Q: What surface of the target does the binder cover?

A: It covers a mix of short strands and loops on a bacterial cupin type-2 domain-containing protein, including a proline-rich stretch and the acidic tail. The binder is a helical minibinder of 67 residues. All structures and binding outcomes here are computed, not measured.

Q: These are the sequences.

Target: MDRPPADTARRYSIADFEQIAGVPCPCGMARRAFQDVPEFPATVHVTSITADAKLHYHKRLTETYYFLECAEGARMQLDDEILPVKPGLCIMIPPGVRHRAIGEMKVLIVALPKFDPSDEWLD

Starting binder: NEDRKIAKAYVKLAKKIYEKRKKELSKKKRKKAEKLIKELEEYAEDPNVQVDNIGEDYIYPLLEAMQ

In silico complex, binder last:
């Protein structure tokens, strides 16, 4: 199948996450879309979390979590609060809020502005 | 094998994080970060590499060293 030419007429971008290679992140594997779409201000991720994350925050990123799949007993820590999570729950995490996933889950994450792996702080 | 592919992807992640933060780090913090990255590079070549612990043993310490 021929690669389509560079063409400004296409008015949408499509990401099939089954075709996006997983890359490691500190507590699991992420598949990330739209990093290379400069007019889109965010990135969209599907992340599988298989190890407990450490408590961290971002100085620039807002991350919005939409939970797709949650193992029994899955929790989210937000500052000093620990919440049960379930599919369909949505949490918007602005900069400065300390957070971590506890247990196994699959999460859609919208990072705004575009994801920067160096914007992760443990203090 | 698959573990080695994953370990090499962790090396790439560590280097990307460091390069984005490098210009804001003191010389001491740069040396610390570079040592951790070198240790991870060497570990990634170990035929017995265990990828499950790389986040905890290398990525989180790298982030801590650069703060």
């Amino acid at each position: 199948m021929d690669r389509p030419p560079a063409d400004t007429a296409r008015r949408y971008s499509i990401a099939d996450f089954e075709q996006i290679a997983g890359v490691p992140c500190p507590c699991g594997m992420a598949r990330r879309a739209f990093q290379d779409v400069p007019e889109f201000p965010a990135t969209v991720h599907v992340t599988s979390i298989t190890a407990d994350a450490k408590l961290h925050y971002h100085k620039r990123l807002t991350e919005t979590y939409y939970f797709l799949e949650c193992a029994e007993g899955a929790r989210m820590q937000l500052d000093d609060e620990i919440l049960p999570v379930k599919p369909g729950l949505c949490i918007m995490i602005p900069p400065g809020v300390r957070h971590r996933a506890i247990g196994e889950m699959k999460v859609l994450i919208v990072a705004l502005p575009k994801f920067d792996p160096s914007d992760e702080w443990l203090d | 094998n698959e573990d080695r592919k994953i370990a090499k992807a962790y090396v790439k992640l560590a280097k990307k994080i460091y390069e984005k933060r490098k210009k804001e780090l003191s010389k001491k913090k740069r040396k610390k970060a570079e040592k951790l990255i070198k240790e991870l590079e060497e570990y990634a070549e170990d035929p017995n590499v265990q990828v499950d612990n790389i986040g905890e043993d290398y990525i989180y310490p790298l982030l801590e060293a650069m703060q």

How do they meet?

A: The binder's first helix lies against target Pro24 and the stretch from Asp116 to Trp121. Its third helix and terminal Gln67 reach target Pro26, Lys54 and Glu120 through Asp123. Each variant is compared with the reference, the best design so far, which is initially the starting binder.

Q: What does Y60W+Q67W do?

A: It is predicted to impair binding severely. In the reference, binder Tyr60 rests against target Pro26, Lys54 and Leu122 and hydrogen-bonds to the Lys54 backbone, while binder Gln67 bonds to the backbone of the target's tail. The variant has no reliable pose. Tryptophan may be too bulky at either site.

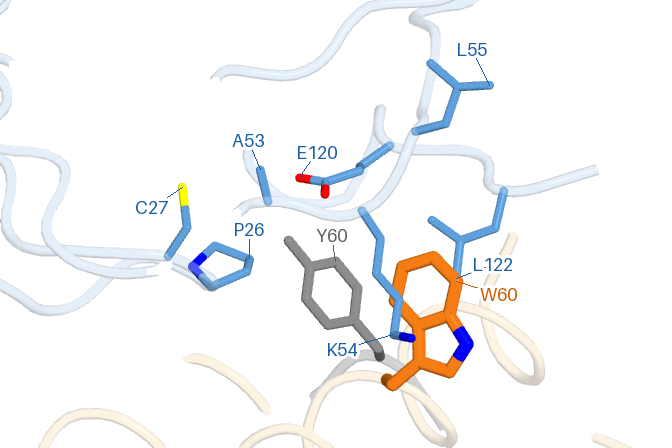
Y60W overlaid on the reference pose near target Pro26, Lys54 and Leu122, with the old side chain gray, the new one orange and target residues blue. The close-ups each come from a single predicted structure, whose polar contacts are dashed; a bond that most other predictions lack is treated as absent in the text.

Q: And K5Y+Y10F?

A: This pair is expected to hurt. Binder position 5 makes no lasting target contact as lysine or tyrosine. Phe10 keeps Tyr10's contact with target Pro24 and adds Cys25, so the contacts do not explain the decline.

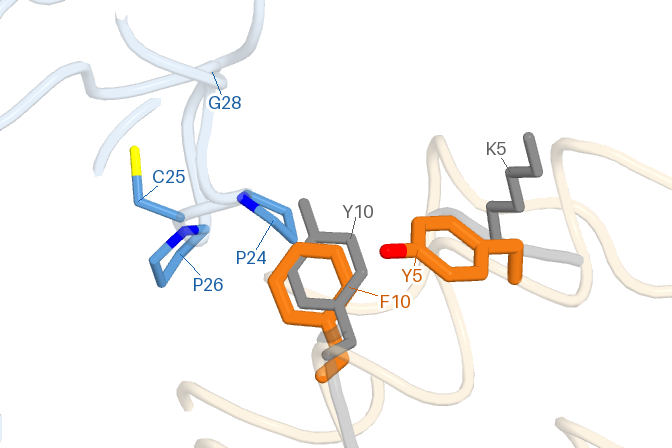
K5Y+Y10F with target Pro24, Cys25 and Pro26.

Q: How does A9R+Y10F fare?

A: It is predicted to impair binding. Binder Arg9 touches target Pro24, as alanine does, and adds a hydrogen bond to the Gly22 backbone. Binder Phe10 again reaches Cys25, and Ile6 joins in at Pro24. Both Phe10 variants fall behind despite added contacts, which suggests the tyrosine hydroxyl matters, though neither isolates it.

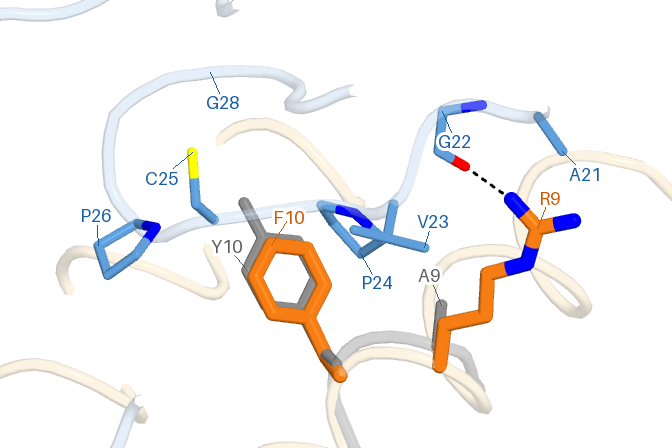
A9R+Y10F with target Gly22, Pro24 and Cys25.

Q: What about L13F+Y60E?

A: The pair is expected to hurt badly, and its placement is uncertain. Binder Leu13 normally sits against target Pro117. Phenylalanine adds bulk there, while glutamate puts a charge where the Tyr60 ring lies between nonpolar groups. Either could be responsible.

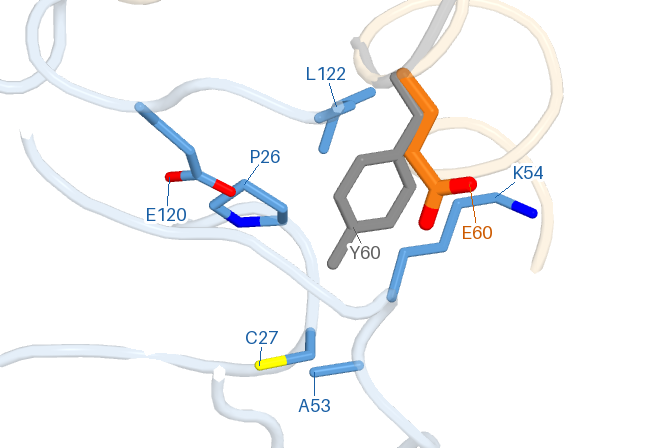
Y60E overlaid on the reference pose near target Pro26, Lys54 and Leu122.

Q: What happens with L13Y?

A: This substitution is predicted to impair binding. Binder Tyr13 contacts target Pro26 in place of Pro117. The larger ring apparently cannot settle where leucine fits.

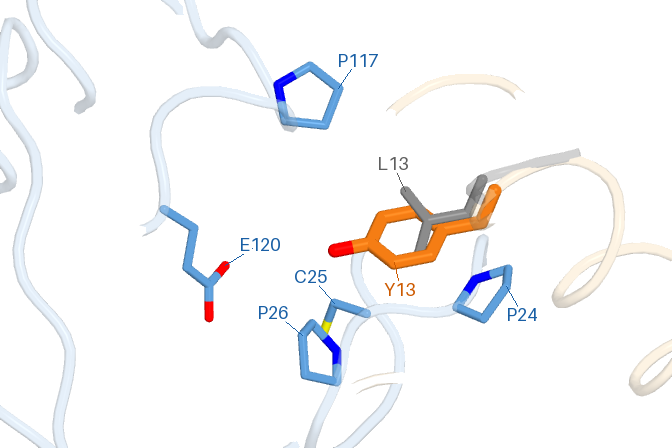
L13Y with target Pro26 and Pro117.

Q: And L13P+R21M?

A: Together they are predicted to impair binding sharply, with no dependable pose. Proline at binder position 13 probably disrupts the first helix. Methionine also lacks the polar tip of binder Arg21, which touches target Ser118 and Trp121 and hydrogen-bonds to the Ser118 backbone. Their effects cannot be separated.

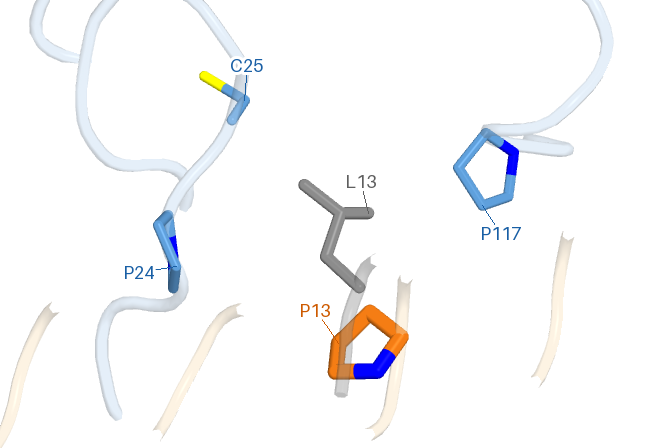
L13P overlaid on the reference pose near target Pro24, Cys25 and Pro117.

Q: What does A9E+E64K do?

A: It is predicted to improve binding and becomes the reference. Binder Glu9 retains alanine's contact with target Pro24. Binder Lys64 trades glutamate's contact with target Leu122 for a hydrogen bond to the Asp123 backbone, and binder Leu63 lets go of Leu122. A positive side chain plausibly suits the acidic tail, but the gain belongs to the pair.

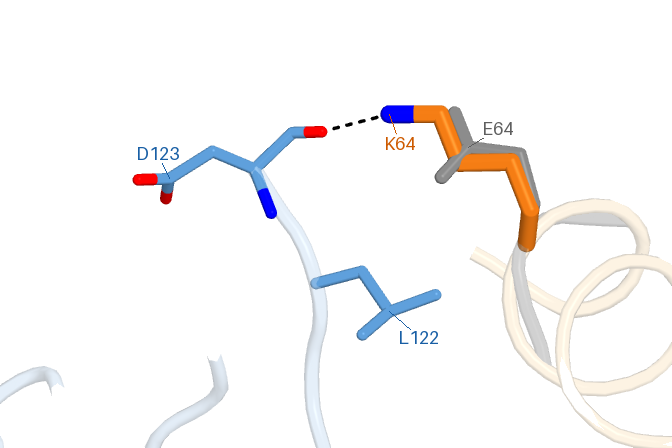
E64K with target Leu122 and Asp123.

Q: How about L63Q+Q67M?

A: This combination is expected to hurt greatly. In the reference, binder Leu63 leans on target Glu120, and Gln67 lies against Trp121 and Leu122, bonding to the latter's backbone. The variant cannot be placed with confidence. Making a nonpolar site polar and a polar site nonpolar may unsettle the hold on the tail.

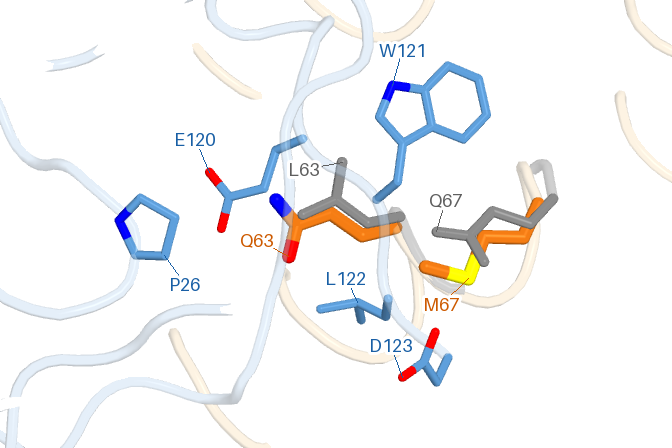
L63Q+Q67M overlaid on the reference pose near target Glu120, Trp121 and Leu122.

Q: And R21F+Y60D?

A: These are predicted to impair binding severely, leaving the pose unresolved. Phenylalanine replaces the flexible binder Arg21 beside target Ser118 and Trp121, and aspartate seems too short and polar to span target Pro26, Lys54 and Leu122 as Tyr60 does. This variant cannot apportion the loss.

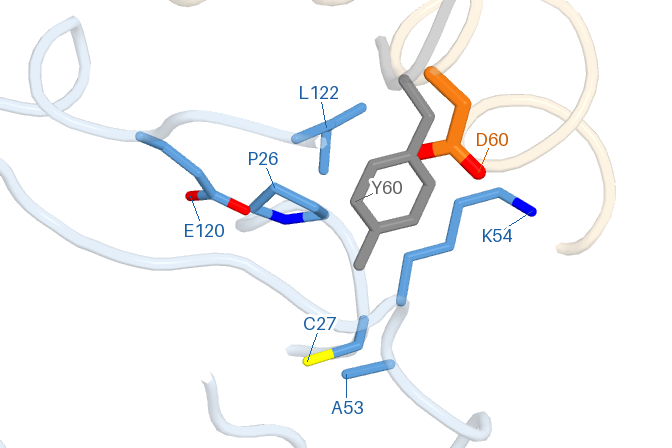
Y60D overlaid on the reference pose near target Pro26, Lys54 and Leu122.

Q: What comes of E56H?

A: It is expected to help, and it joins A9E+E64K in the reference. Binder Glu56 has no persistent target contact, whereas His56 hydrogen-bonds to the backbone of target Asp52 and rests on Lys54. Binder Tyr10 also gains a bond to the target Cys25 backbone. Histidine offers a flat ring and a hydrogen-bond donor, and it may relieve repulsion from Asp52.

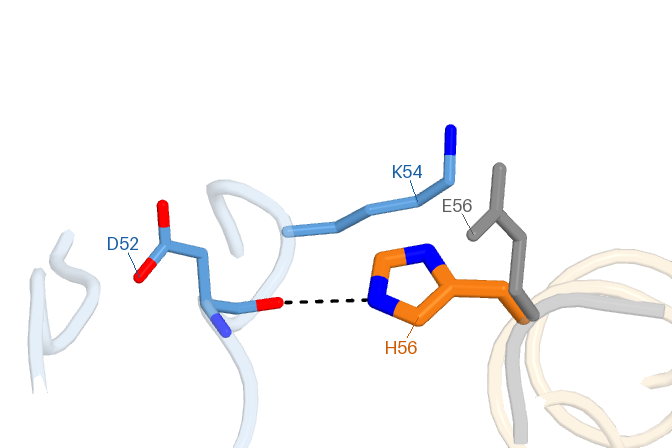
E56H with target Asp52 and Lys54.

Q: What about Q67M alone?

A: It is predicted to impair binding substantially. Binder Met67 touches target Leu122 and Asp123 but loses Trp121 and the bond to the Leu122 backbone. Binder Lys64 loses its hold on Leu122 and Asp123 too. Binder Arg21 regains its bond to target Ser118 and Leu63 returns to Leu122, evidently without compensating. Glutamine's amide seems to help secure the tail.

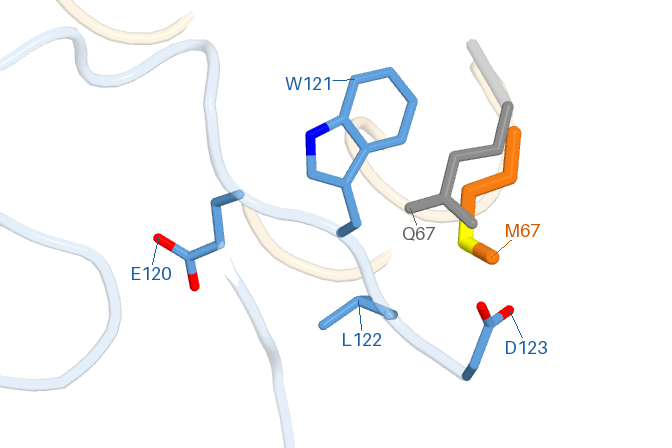
Q67M with target Trp121, Leu122 and Asp123.

Q: And Y60D alone?

A: It is expected to hurt heavily, and no trustworthy pose emerges. Removing the binder's ring from target Pro26, Lys54 and Leu122 in favor of a short acid is thus enough for a large predicted loss, without any change at binder position 21.

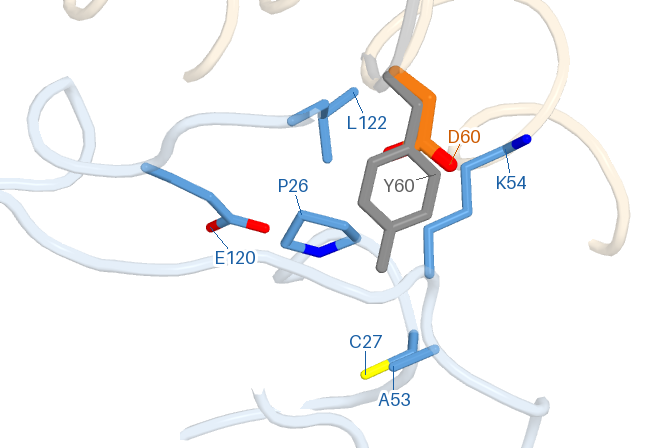
Y60D overlaid on the reference pose near target Pro26, Lys54 and Leu122.

Q: How does E9Y+Y60V fare?

A: The pair is predicted to impair binding drastically, with an uncertain pose. Tyrosine adds bulk at binder position 9, beside target Pro24. Valine at 60 is nonpolar, but it lacks tyrosine's reach and cannot donate a side-chain hydrogen bond to the target Lys54 backbone. Either change may contribute.

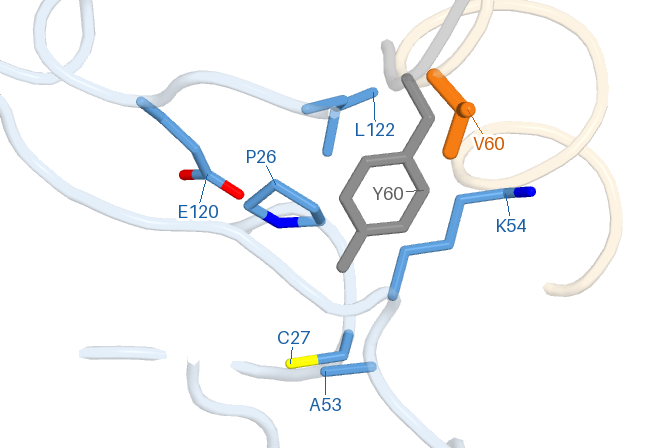
Y60V overlaid on the reference pose near target Pro26, Lys54 and Leu122.

Q: What does R21N do?

A: It is expected to hurt. Binder Asn21 hydrogen-bonds to target Ser118 but gives up arginine's packing against Ser118 and Trp121. Binder Lys20 leaves Ser118 and forms a salt bridge with target Asp116. Binder Gln67 gains a bond to the target Glu120 backbone but stops packing on Leu122, and Lys64 loses its bond to Asp123. Arginine's length may help keep the tail in place.

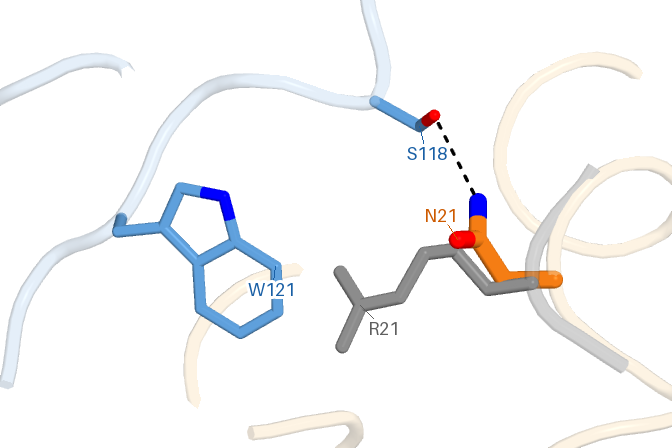
R21N with target Ser118 and Trp121.

Q: And I17V?

A: It is predicted to leave binding essentially unchanged, so the reference keeps isoleucine. Binder Val17 meets the same target residues, Pro117 and Ser118. The extra carbon of isoleucine appears dispensable.

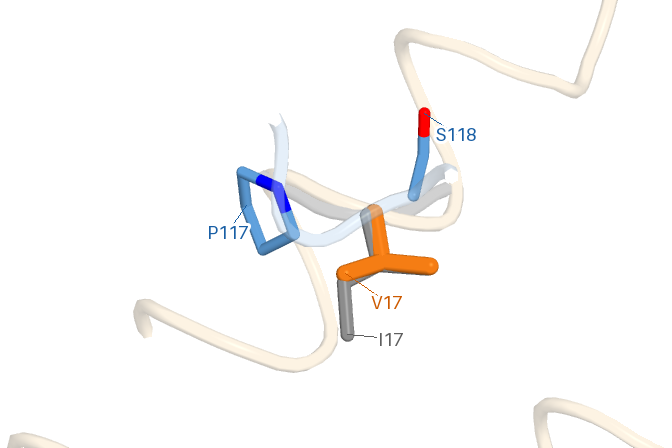
I17V with target Pro117 and Ser118.

Q: What about Y60L?

A: This is predicted to impair binding severely. Binder Leu60 still touches target Pro26, Lys54 and Leu122, but the hydrogen bond to the Lys54 backbone disappears. Nonpolar contact alone seems insufficient, and the site probably needs tyrosine's flat ring, its hydroxyl or both.

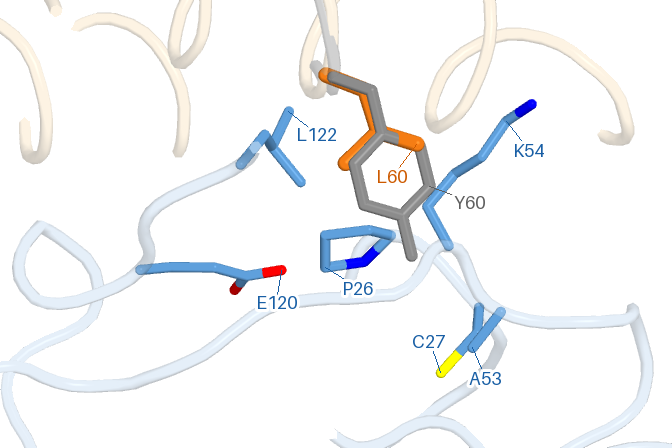
Y60L with target Pro26, Lys54 and Leu122.

Q: How about E9L+R21S?

A: The pair is expected to hurt a great deal, and the binder has no convincing placement. Leucine replaces binder Glu9 beside target Pro24, and serine is probably too short to reach target Trp121 as Arg21 does. That fits the asparagine result, though leucine may share the blame.

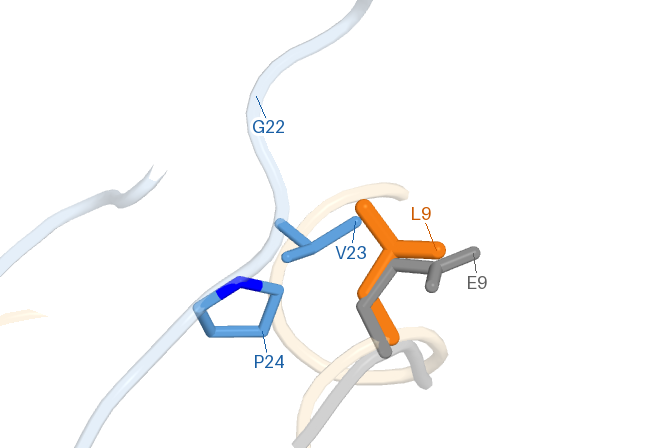
E9L overlaid on the reference pose near target Gly22, Val23 and Pro24.

Q: And E9Y alone?

A: It is predicted to impair binding. Binder Tyr9 adds target Val23 to its Pro24 contact, and binder Ile6 reaches Pro24. However, binder Ile59 leaves target Pro26, and Lys20 exchanges packing for a salt bridge at target Asp116. The ring may shift the binder's seating. The decline is milder than with E9Y+Y60V, suggesting that valine adds its own cost there.

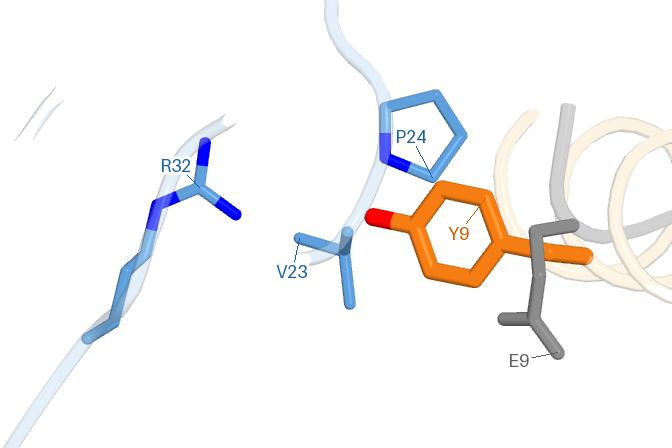
E9Y with target Val23, Pro24 and Arg32.

Q: What does L63K+K64E do?

A: It is expected to hurt badly. Binder Lys63 keeps leucine's contact with target Glu120, forms a salt bridge with it and touches Leu122. Binder Glu64 stays on Leu122 and pairs with target Lys54, but loses lysine's bond to the Asp123 backbone. Binder Lys20 pairs with target Asp116, and Gln67 bonds to Asp123. The contacts do not readily explain so large a loss, though exposed salt bridges often repay little of the cost of shedding water.

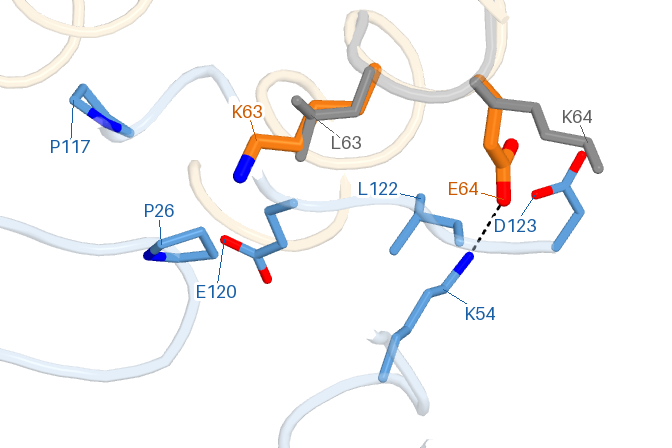
L63K+K64E with target Lys54, Glu120, Leu122 and Asp123.

Q: Which design is best overall?

A: The one carrying A9E+E56H+E64K. It is predicted to bind far better than the starting binder, and its modelled interface is confident.

Final binder: NEDRKIAKEYVKLAKKIYEKRKKELSKKKRKKAEKLIKELEEYAEDPNVQVDNIGHDYIYPLLKAMQ

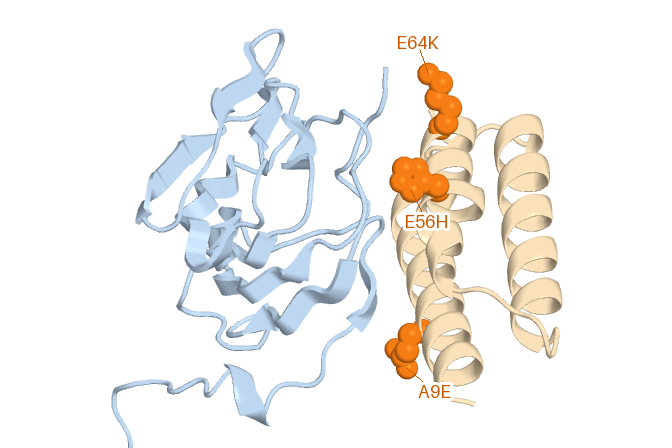
The final complex, with the target pale blue, the binder pale orange and the A9E+E56H+E64K side chains as orange spheres.

Q: What does this target want from a binder?

A: On the binder's third helix, the predictions most clearly favor Tyr60, which lies across target Pro26, Lys54 and Leu122 and bonds to the Lys54 backbone. His56 extends that hold to target Asp52, while Ile59 covers Pro26. For the target's tail, they favor nonpolar Leu63 with hydrogen-bond donors at binder positions 64 and 67, here lysine and glutamine, although 63 and 64 are changed only in pairs.

On the first helix, they favor aliphatic side chains against target Pro117: leucine at 13, and isoleucine or valine at 17. A long Arg21 reaches target Trp121, with binder Lys16 and Lys20 along the same loop. Beside target Pro24, they favor glutamate over tyrosine at binder position 9 and, more tentatively, keeping Tyr10.

The predictions argue against replacing binder Tyr60, shortening Arg21, removing the amide at 67 or putting large rings at 9 or 13. Extra contacts and salt bridges are no guarantee of a predicted gain, and the favored design combines close packing with hydrogen bonds to the target's exposed backbone.